Antibody recognition of an RNA polymerase alpha C-terminal domain protein

The target is an RNA polymerase alpha subunit C-terminal domain-containing protein, or possibly one domain of it: MTTSSKNKRTCSQGHTYYKSSDCPTCPICEQDLKPENGFLSLLSAPARRALENHGITTLQELSNYSEKDILKFHGMGPASLPKLRTALEARGLSFKE

The starting antibody Fv, with heavy (HC) and light (LC) chains each numbered sequentially, is: VH: QVQLQESGPGLVKPSETLSLTCTVSGFIVSKNVWHWVRQAPGKGLEWLGVIYIDAETEYNTPFTSRLTISVDTSKNQFSLKLSSVTAADTAVYYCARSKNLYFDHWGQGTLVTVSS VL: EIVLTQSPDFQSVTPKEKVTITCRASQSIRTNLHWYQQKPDQSPKLLIKHANKLQSGIPSRFSGSGSGTDFTLTINSLEAEDAATYYCQQGYSLPVTFGQGTKLEIK

Predicted starting complex, target first:
């Protein structure tokens, strides 16, 4: 069950990636499930894209912004704020005042 | 009244494990974000790592293979273990609480000397 | 990692004078820059958070300014008790980093 060269793989969630080992772990799924980055999966696609387009991919980066700042992003609606607050609080972070 | 108090051996032999405990009063340890920071004699401050409310940890790059930070909720404590120590690990060790990665509460610090 | 460079390393100052300490970040950290005072044999004490917000219990002679890469700590009328080492610290990204420190002495 060992691969010695890079092969394109598709995981059960539809992610594609390249791997040179037989490890079954999808790096995209693993990143999305980490508490630091998993919060993006809680959002609608427009809201997720809004954060990513502003370089926000971690809760630490998110905490550098106020709620008012976030609501100005195209694709962000107020329905996303409770989810983001909860994710920040779970790490002990908060939006910027 | 909030207090953070570091405790542990002040002398550790090279190659052994440095083990410290921070006892917390005035905050619930499982509801806050905790850090270890150290300061070699006459030197500046060096961040070691963090443990978040969800028990995830992040360590400064030089320490990723040697450092463990953990929480004991029953004793309201968090701890540091640093393995394979050398003289370069001689420092005052501080525990601290953060809010959005600024440190608003610090322990008083404990000197750990690594010597044969 | 983000490097913070403080200036000056040392400063000898007459009481009642204005003191300025600078901190320059190697990349923009927005306003996520914090200042600490450390007296001999003591732990650091938070003075200023988020570049310009005075921490509760800190005398109003302390103030901070700046954003992006250039930050300043000001002591508007130095008192003898302000002799200490001052550190800036960024909370923008991990790893957390500190400036090298600025030691203030009283003439």
């Amino acid at each position: 069950m060992t691969t010695s060269s890079k092969n394109k793989r598709t995981c059960s969630q539809g992610h594609t990636y390249y791997k040179s080992s037989d490890c079954p772990t999808c790096p995209i799924c693993e990143q999305d499930l980490k508490p630091e980055n998993g919060f993006l999966s809680l959002l609608s696609a427009p809201a997720r894209r809004a954060l990513e387009n502003h370089g926000i991919t971690t809760l630490q980066e998110l905490s550098n912004y106020s709620e008012k700042d976030i609501l100005k992003f195209h694709g962000m609606g107020p329905a996303s704020l409770p989810k983001l607050r909860t994710a920040l609080e779970a790490r002990g972070l908060s939006f910027k005042e | 009244q909030v207090q953070l108090q570091e405790s542990g051996p002040g002398l550790v032999k090279p190659s052994e494990t440095l083990s410290l405990t921070c006892t917390v009063s005035g905050f619930i340890v499982s509801k806050n974000v905790w850090h270890w920071v150290r300061q070699a004699p006459g030197k500046g401050l060096e961040w070691l790592g963090v443990i978040y409310i969800d028990a995830e940890t992040e360590y400064n790059t030089p320490f990723t293979s040697r450092l463990t930070i953990s929480v004991d909720t029953s004793k309201n404590q968090f701890s540091l273990k640093l393995s394979s120590v050398t003289a370069a690990d001689t420092a005052v060790y501080y525990c601290a609480r953060s809010k959005n990665l600024y440190f608003d509460h610090w322990g008083q610090g404990t000197l750990v000397t690594v010597s044969s | 990692e983000i490097v913070l460079t403080q200036s000056p390393d040392f400063q000898s100052v007459t009481p009642k004078e204005k003191v300025t300490i600078t901190c320059r970040a190697s990349q923009s950290i927005r306003t996520n820059l914090h200042w600490y005072q450390q007296k001999p044999d003591q732990s650091p004490k938070l003075l200023i958070k988020h570049a310009n917000k005075l921490q509760s219990g800190i005398p109003s002679r302390f103030s901070g300014s700046g954003s992006g890469t250039d930050f300043t700590l000001t002591i508007n009328s130095l008192e003898a008790e302000d002799a200490a080492t001052y550190y800036c610290q960024q909370g923008y990204s991990l790893p957390v980093t500190f400036g090298q420190g600025t030691k203030l002495e009283i003439k």

All structures and changes in binding described here are computed predictions, not measurements.

Trial 1 is LC Arg30→Gly, removing a side chain that rests on target Tyr65 near the like charge of target Lys96. The variant ranks lower than the parent sequence, the best design so far. Glycine keeps no steady contact and the pose shifts: HC Val33 and Ile53 lose their packing, while HC Asn100 gains a backbone hydrogen bond to target Gly92. The arginine's packing probably outweighs any repulsion.

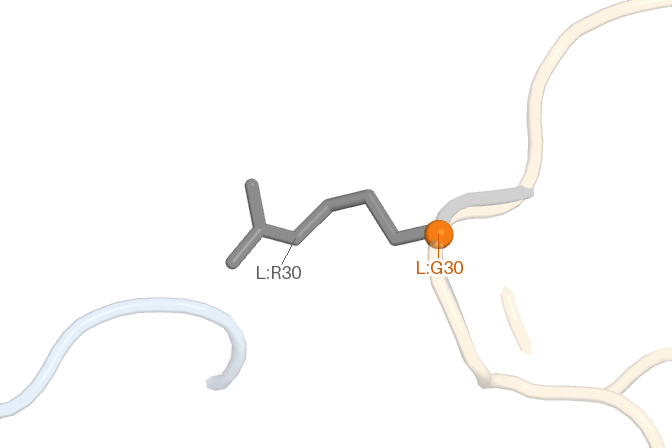
LC Arg30→Gly is shown with the old binder laid onto the new pose, old side chain gray and new residue orange, and no target residue (blue elsewhere) close enough to draw. Throughout, dashed lines are the polar contacts of just the one model drawn; the text counts only contacts that most of the models share.

Trial 2, HC Tyr52→Asp, replaces a ring lying against target Arg91. Predicted binding is far weaker, and no reliable pose emerges. Although aspartate could pair with arginine, it apparently cannot substitute for the broad aromatic surface.

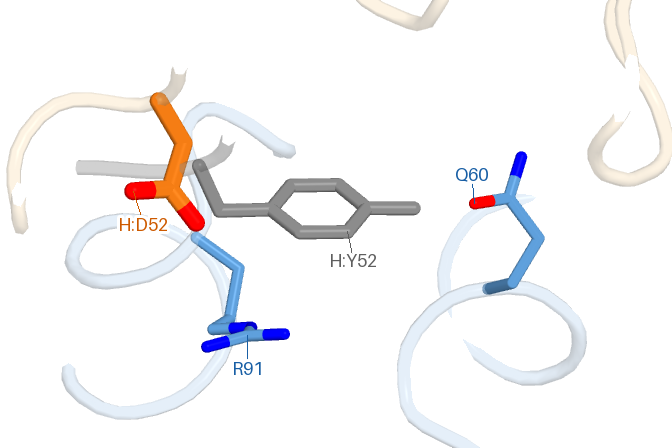
HC Tyr52→Asp is shown with target Gln60 and Arg91.

Trial 3 combines HC Val33→Tyr/Tyr52→Pro/Ile53→Leu/Glu56→Tyr. The first three residues cover target Arg91 and Gly92, and the fourth meets target Pro35. The design ranks far lower and cannot be placed with confidence. Losing HC Tyr52 may contribute, but no edit is isolated.

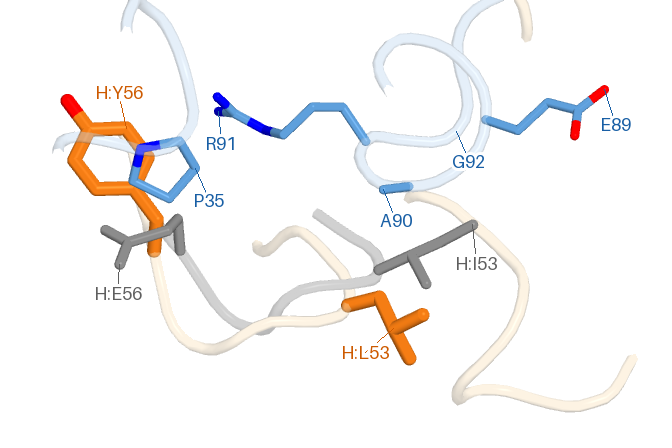
HC Ile53→Leu/Glu56→Tyr is overlaid on the parent pose beside target Pro35 and Glu89 to Gly92.

In trial 4, LC Ser93→Thr enlarges a residue that grazes target Gln60. The ranking is essentially unchanged. Threonine only brushes target Glu61, suggesting that its extra methyl group finds little to bury. The parent sequence stays.

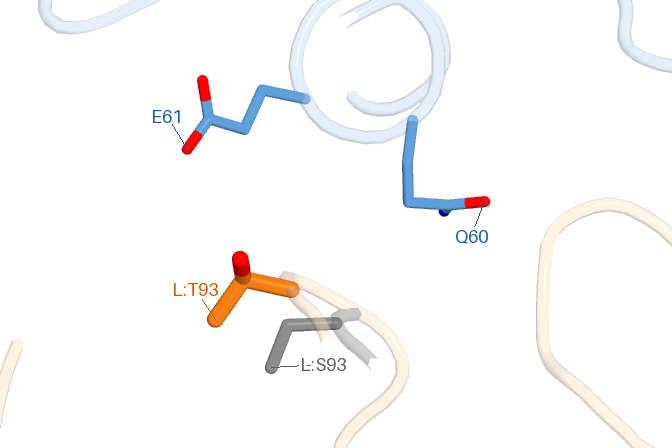
LC Ser93→Thr appears beside target Gln60 and Glu61.

Trial 5, LC Tyr92→Val, changes a residue packed against target Asn64. The variant is predicted to bind more weakly. Its pose is uncertain, but a short, branched side chain may fit this loop position less well than a ring.

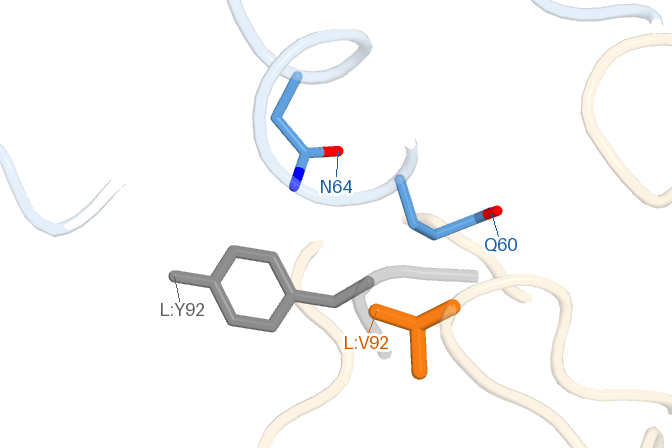
LC Tyr92→Val is shown with target Gln60 and Asn64.

Trial 6 joins HC Asn100→Glu to LC Gly91→Asn/Tyr92→Asp/Ser93→Asp. HC Asn100 hydrogen-bonds to both backbone and side chain of target Ser94, while the LC residues lie by target Gln60 and Asn64. The result is far inferior by the score, with no dependable pose. Three added carboxylates may be costly to remove from water.

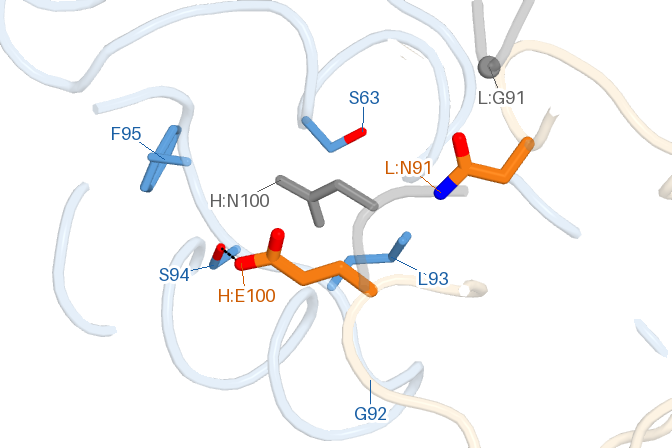
HC Asn100→Glu and LC Gly91→Asn appear with target Ser63 and Gly92 to Phe95.

Trial 7 makes HC Val33→Tyr/Asp54→Trp and LC Thr31→Tyr/Ser93→Thr. On the target, the old residues respectively touch Gly92, form a salt bridge with Arg91, hydrogen-bond to Lys96 and graze Gln60. Predicted binding is much weaker, and the contacts are unresolved. Crowding by three large rings and the loss of polar partners are both plausible causes.

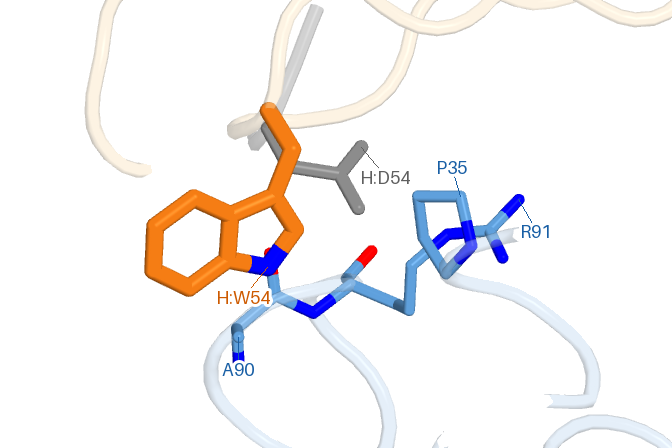
HC Asp54→Trp is overlaid on the parent pose near target Pro35, Ala90 and Arg91.

Trial 8 brings together HC Ile53→Leu/Asp54→Leu, in the loop over target Arg91 and Gly92, and LC Arg30→Ser/Tyr92→Val, which face target Tyr65 and Asn64. It ranks far lower, without a trustworthy pose. The valine is already unfavorable alone, and removing the salt-bridging aspartate may add to the cost.

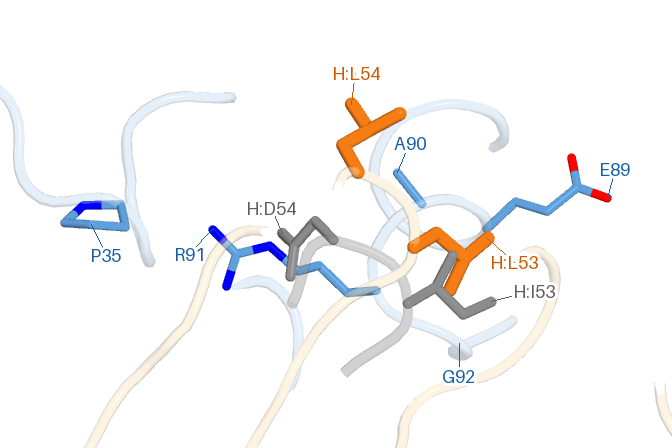
HC Ile53→Leu/Asp54→Leu is shown with target Pro35 and Glu89 to Gly92.

Trial 9, LC Gly91→Gln, adds a side chain where glycine scarcely reaches target Asn64. Predicted binding is about the same, so the edit is not kept. Glutamine packs against target Gln60 and makes a backbone hydrogen bond to it. However, HC Leu101 loses its contact there and HC Asn100 its bond to the target Ser94 backbone, so gains and losses may cancel.

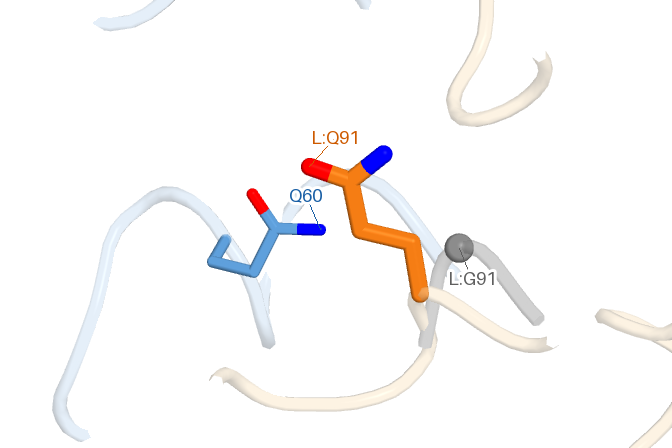
LC Gly91→Gln appears beside target Gln60.

In trial 10, HC Glu56→Asn shortens and neutralizes a residue resting on target Pro35. The variant ranks about level with the parent sequence, which is retained. Asparagine merely skims target Arg91, so the proline contact seems to matter little.

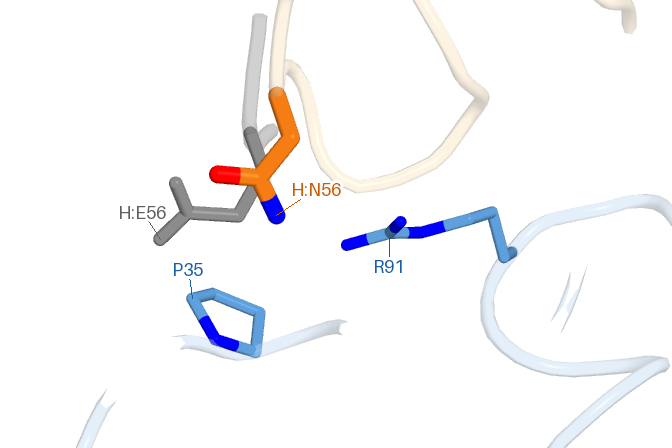
HC Glu56→Asn is shown with target Pro35 and Arg91.

Trial 11 pairs HC Val33→Asp/Ile53→Lys, at residues covering target Arg91 and Gly92, with LC Asn32→Asp/Tyr92→Asn, at residues against target Asn64. The design is predicted to bind far more weakly and has no convincing pose. Charges may be poorly suited to these packing sites, though the effects cannot be separated.

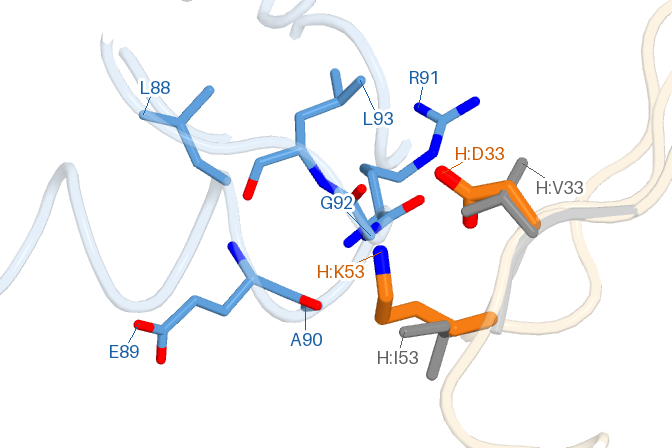
HC Val33→Asp/Ile53→Lys is overlaid on the parent pose beside target Leu88 to Leu93.

Trial 12 is HC Asn100→Val alone, replacing the amide that hydrogen-bonds to target Ser94. It ranks far lower. No pose is reliable, but valine's side chain can neither donate nor accept a hydrogen bond, which probably explains the loss.

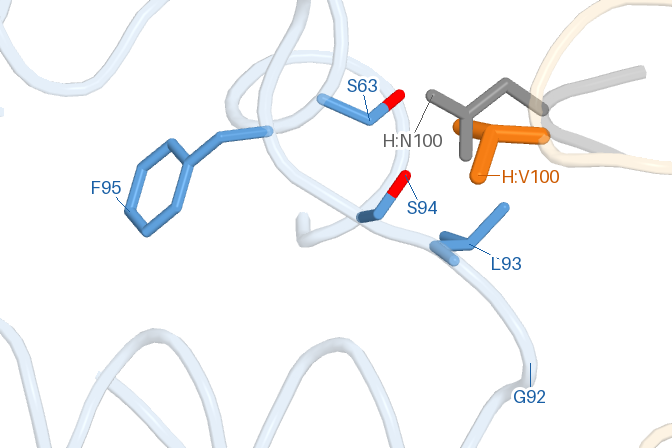
HC Asn100→Val is overlaid on the parent pose with target Ser63 and Gly92 to Phe95.

Trial 13 makes HC Asn100→Met and LC Arg30→Asn/Thr31→Gln/Tyr92→Thr, altering the respective partners of target Ser94, Tyr65, Lys96 and Asn64. By the score it is far inferior, and its placement is uncertain. Three of these positions are sensitive to single edits, so the cost may be shared.

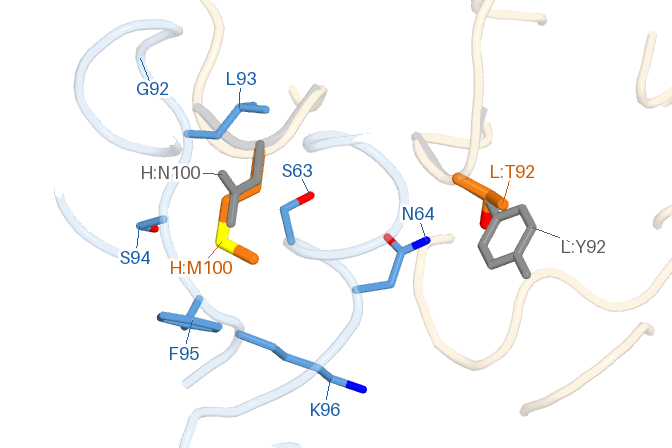
HC Asn100→Met and LC Tyr92→Thr are overlaid on the parent pose with target Ser63, Asn64 and Gly92 to Lys96.

Trial 14, LC Thr31→Asp, changes the residue hydrogen-bonded to target Lys96. Predicted binding is stronger. Aspartate forms a salt bridge with the lysine, probably adding charge attraction where a polar contact already fits. This variant becomes the parent sequence.

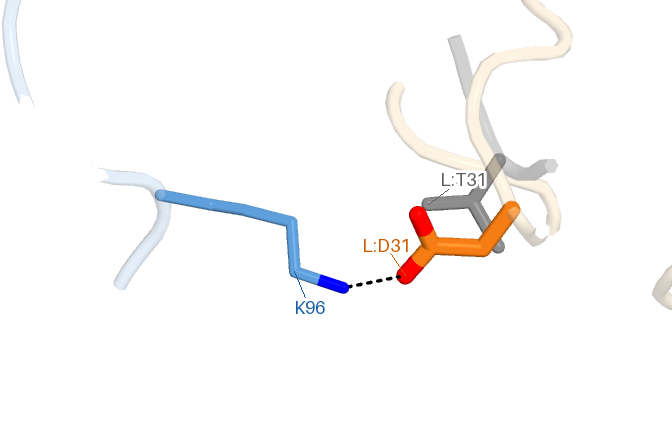
LC Thr31→Asp appears beside target Lys96.

Trial 15 combines HC Leu101→Ser with LC Asn32→His/Gly91→Leu/Tyr92→His. In the current parent sequence, HC Leu101 packs against target Gln60 and LC Gly91 makes a backbone hydrogen bond to it. LC Asn32 and Tyr92 rest on target Asn64, the tyrosine also making a backbone hydrogen bond. The variant is predicted to bind far more tightly, and all four edits pass into the parent sequence.

HC Ser101 now hydrogen-bonds to target Asn64, while LC Leu91 takes over the packing against target Gln60 and makes a backbone hydrogen bond to target Asn64. LC His32 lies against target Asn64 and Tyr65, whereas LC His92 makes only glancing contacts. Elsewhere, HC Asn100 gains hydrogen bonds to target Gln60 and Ser63, HC Ile53 reaches target Ala90, and LC Arg30 no longer sits close to target Lys96. The loops seem to fit better around this polar helix, but no single edit can take the credit.

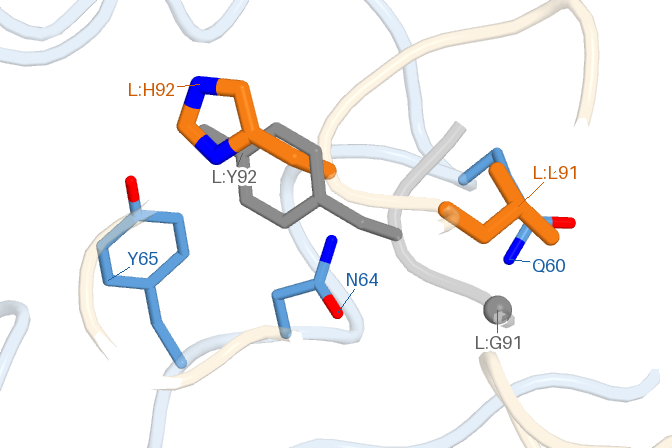
LC Gly91→Leu/Tyr92→His is shown with target Gln60, Asn64 and Tyr65.

Trial 16 makes HC Asp54→Asn/Asn100→Leu and LC Arg30→Lys/Leu94→Phe. HC Asp54 pairs with target Arg91, and HC Asn100 bonds to target Gln60, Ser63 and Ser94. LC Arg30 rests on target Tyr65, and LC Leu94 grazes target Gln60. The variant ranks far lower and is dropped. HC Asn54 keeps the packing without the salt bridge, and HC Leu100 keeps the backbone bond to target Gln60 and touches target Lys96 but loses both serines. LC Lys30 adds a hydrogen bond to target Tyr65, and LC Phe94 packs against target Gln60. HC Glu56 now pairs with target Arg91, while HC Glu58 nears the like charge of target Glu36. The lost polar contacts probably outweigh the gains.

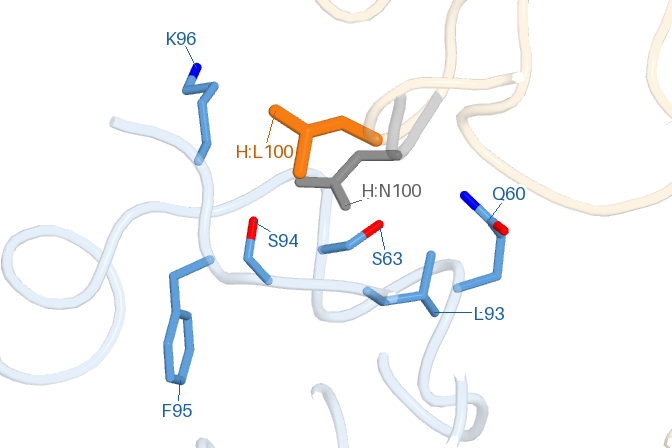
HC Asn100→Leu appears with target Gln60, Ser63 and Leu93 to Lys96.

The best design overall comes from trial 15 and carries HC Leu101→Ser and LC Thr31→Asp/Asn32→His/Gly91→Leu/Tyr92→His. It ranks far higher than the start, with a confidently predicted interface: VH: QVQLQESGPGLVKPSETLSLTCTVSGFIVSKNVWHWVRQAPGKGLEWLGVIYIDAETEYNTPFTSRLTISVDTSKNQFSLKLSSVTAADTAVYYCARSKNSYFDHWGQGTLVTVSS VL: EIVLTQSPDFQSVTPKEKVTITCRASQSIRDHLHWYQQKPDQSPKLLIKHANKLQSGIPSRFSGSGSGTDFTLTINSLEAEDAATYYCQQLHSLPVTFGQGTKLEIK

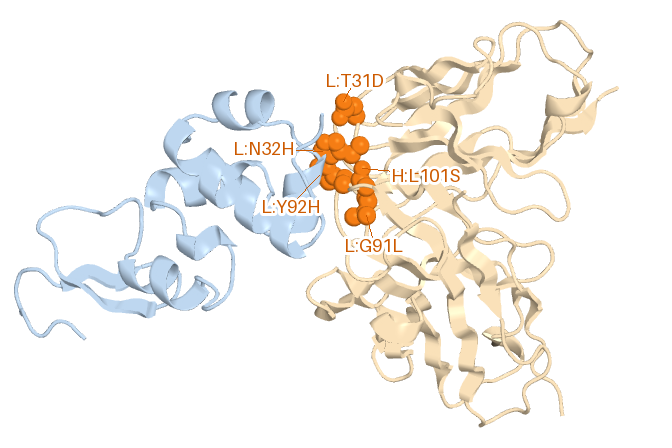
The whole final complex shows the target in pale blue and the binder in pale orange, with side chains that differ from the start as orange spheres.

For this target, the predictions favor an amide at HC 100 to hydrogen-bond with target Ser63 and Ser94, and aspartates at HC 54 and LC 31 opposite target Arg91 and Lys96. They favor the ring of HC Tyr52, with nonpolar HC Val33 and Ile53, over target Ala90 to Leu93, and the long side chain of LC Arg30 against target Tyr65. Around target Gln60, Asn64 and Tyr65, they favor small, polar HC Ser101 together with LC His32, Leu91 and His92, supported only as a set.

HC 56 and LC 93 tolerate the modest changes tried alone. The predictions argue against nonpolar replacements at HC 100, aspartate at HC 52, glycine at LC 30, valine at LC 92, and several new charges at packing sites. The one added charge that improves predicted binding faces an opposite charge already within reach.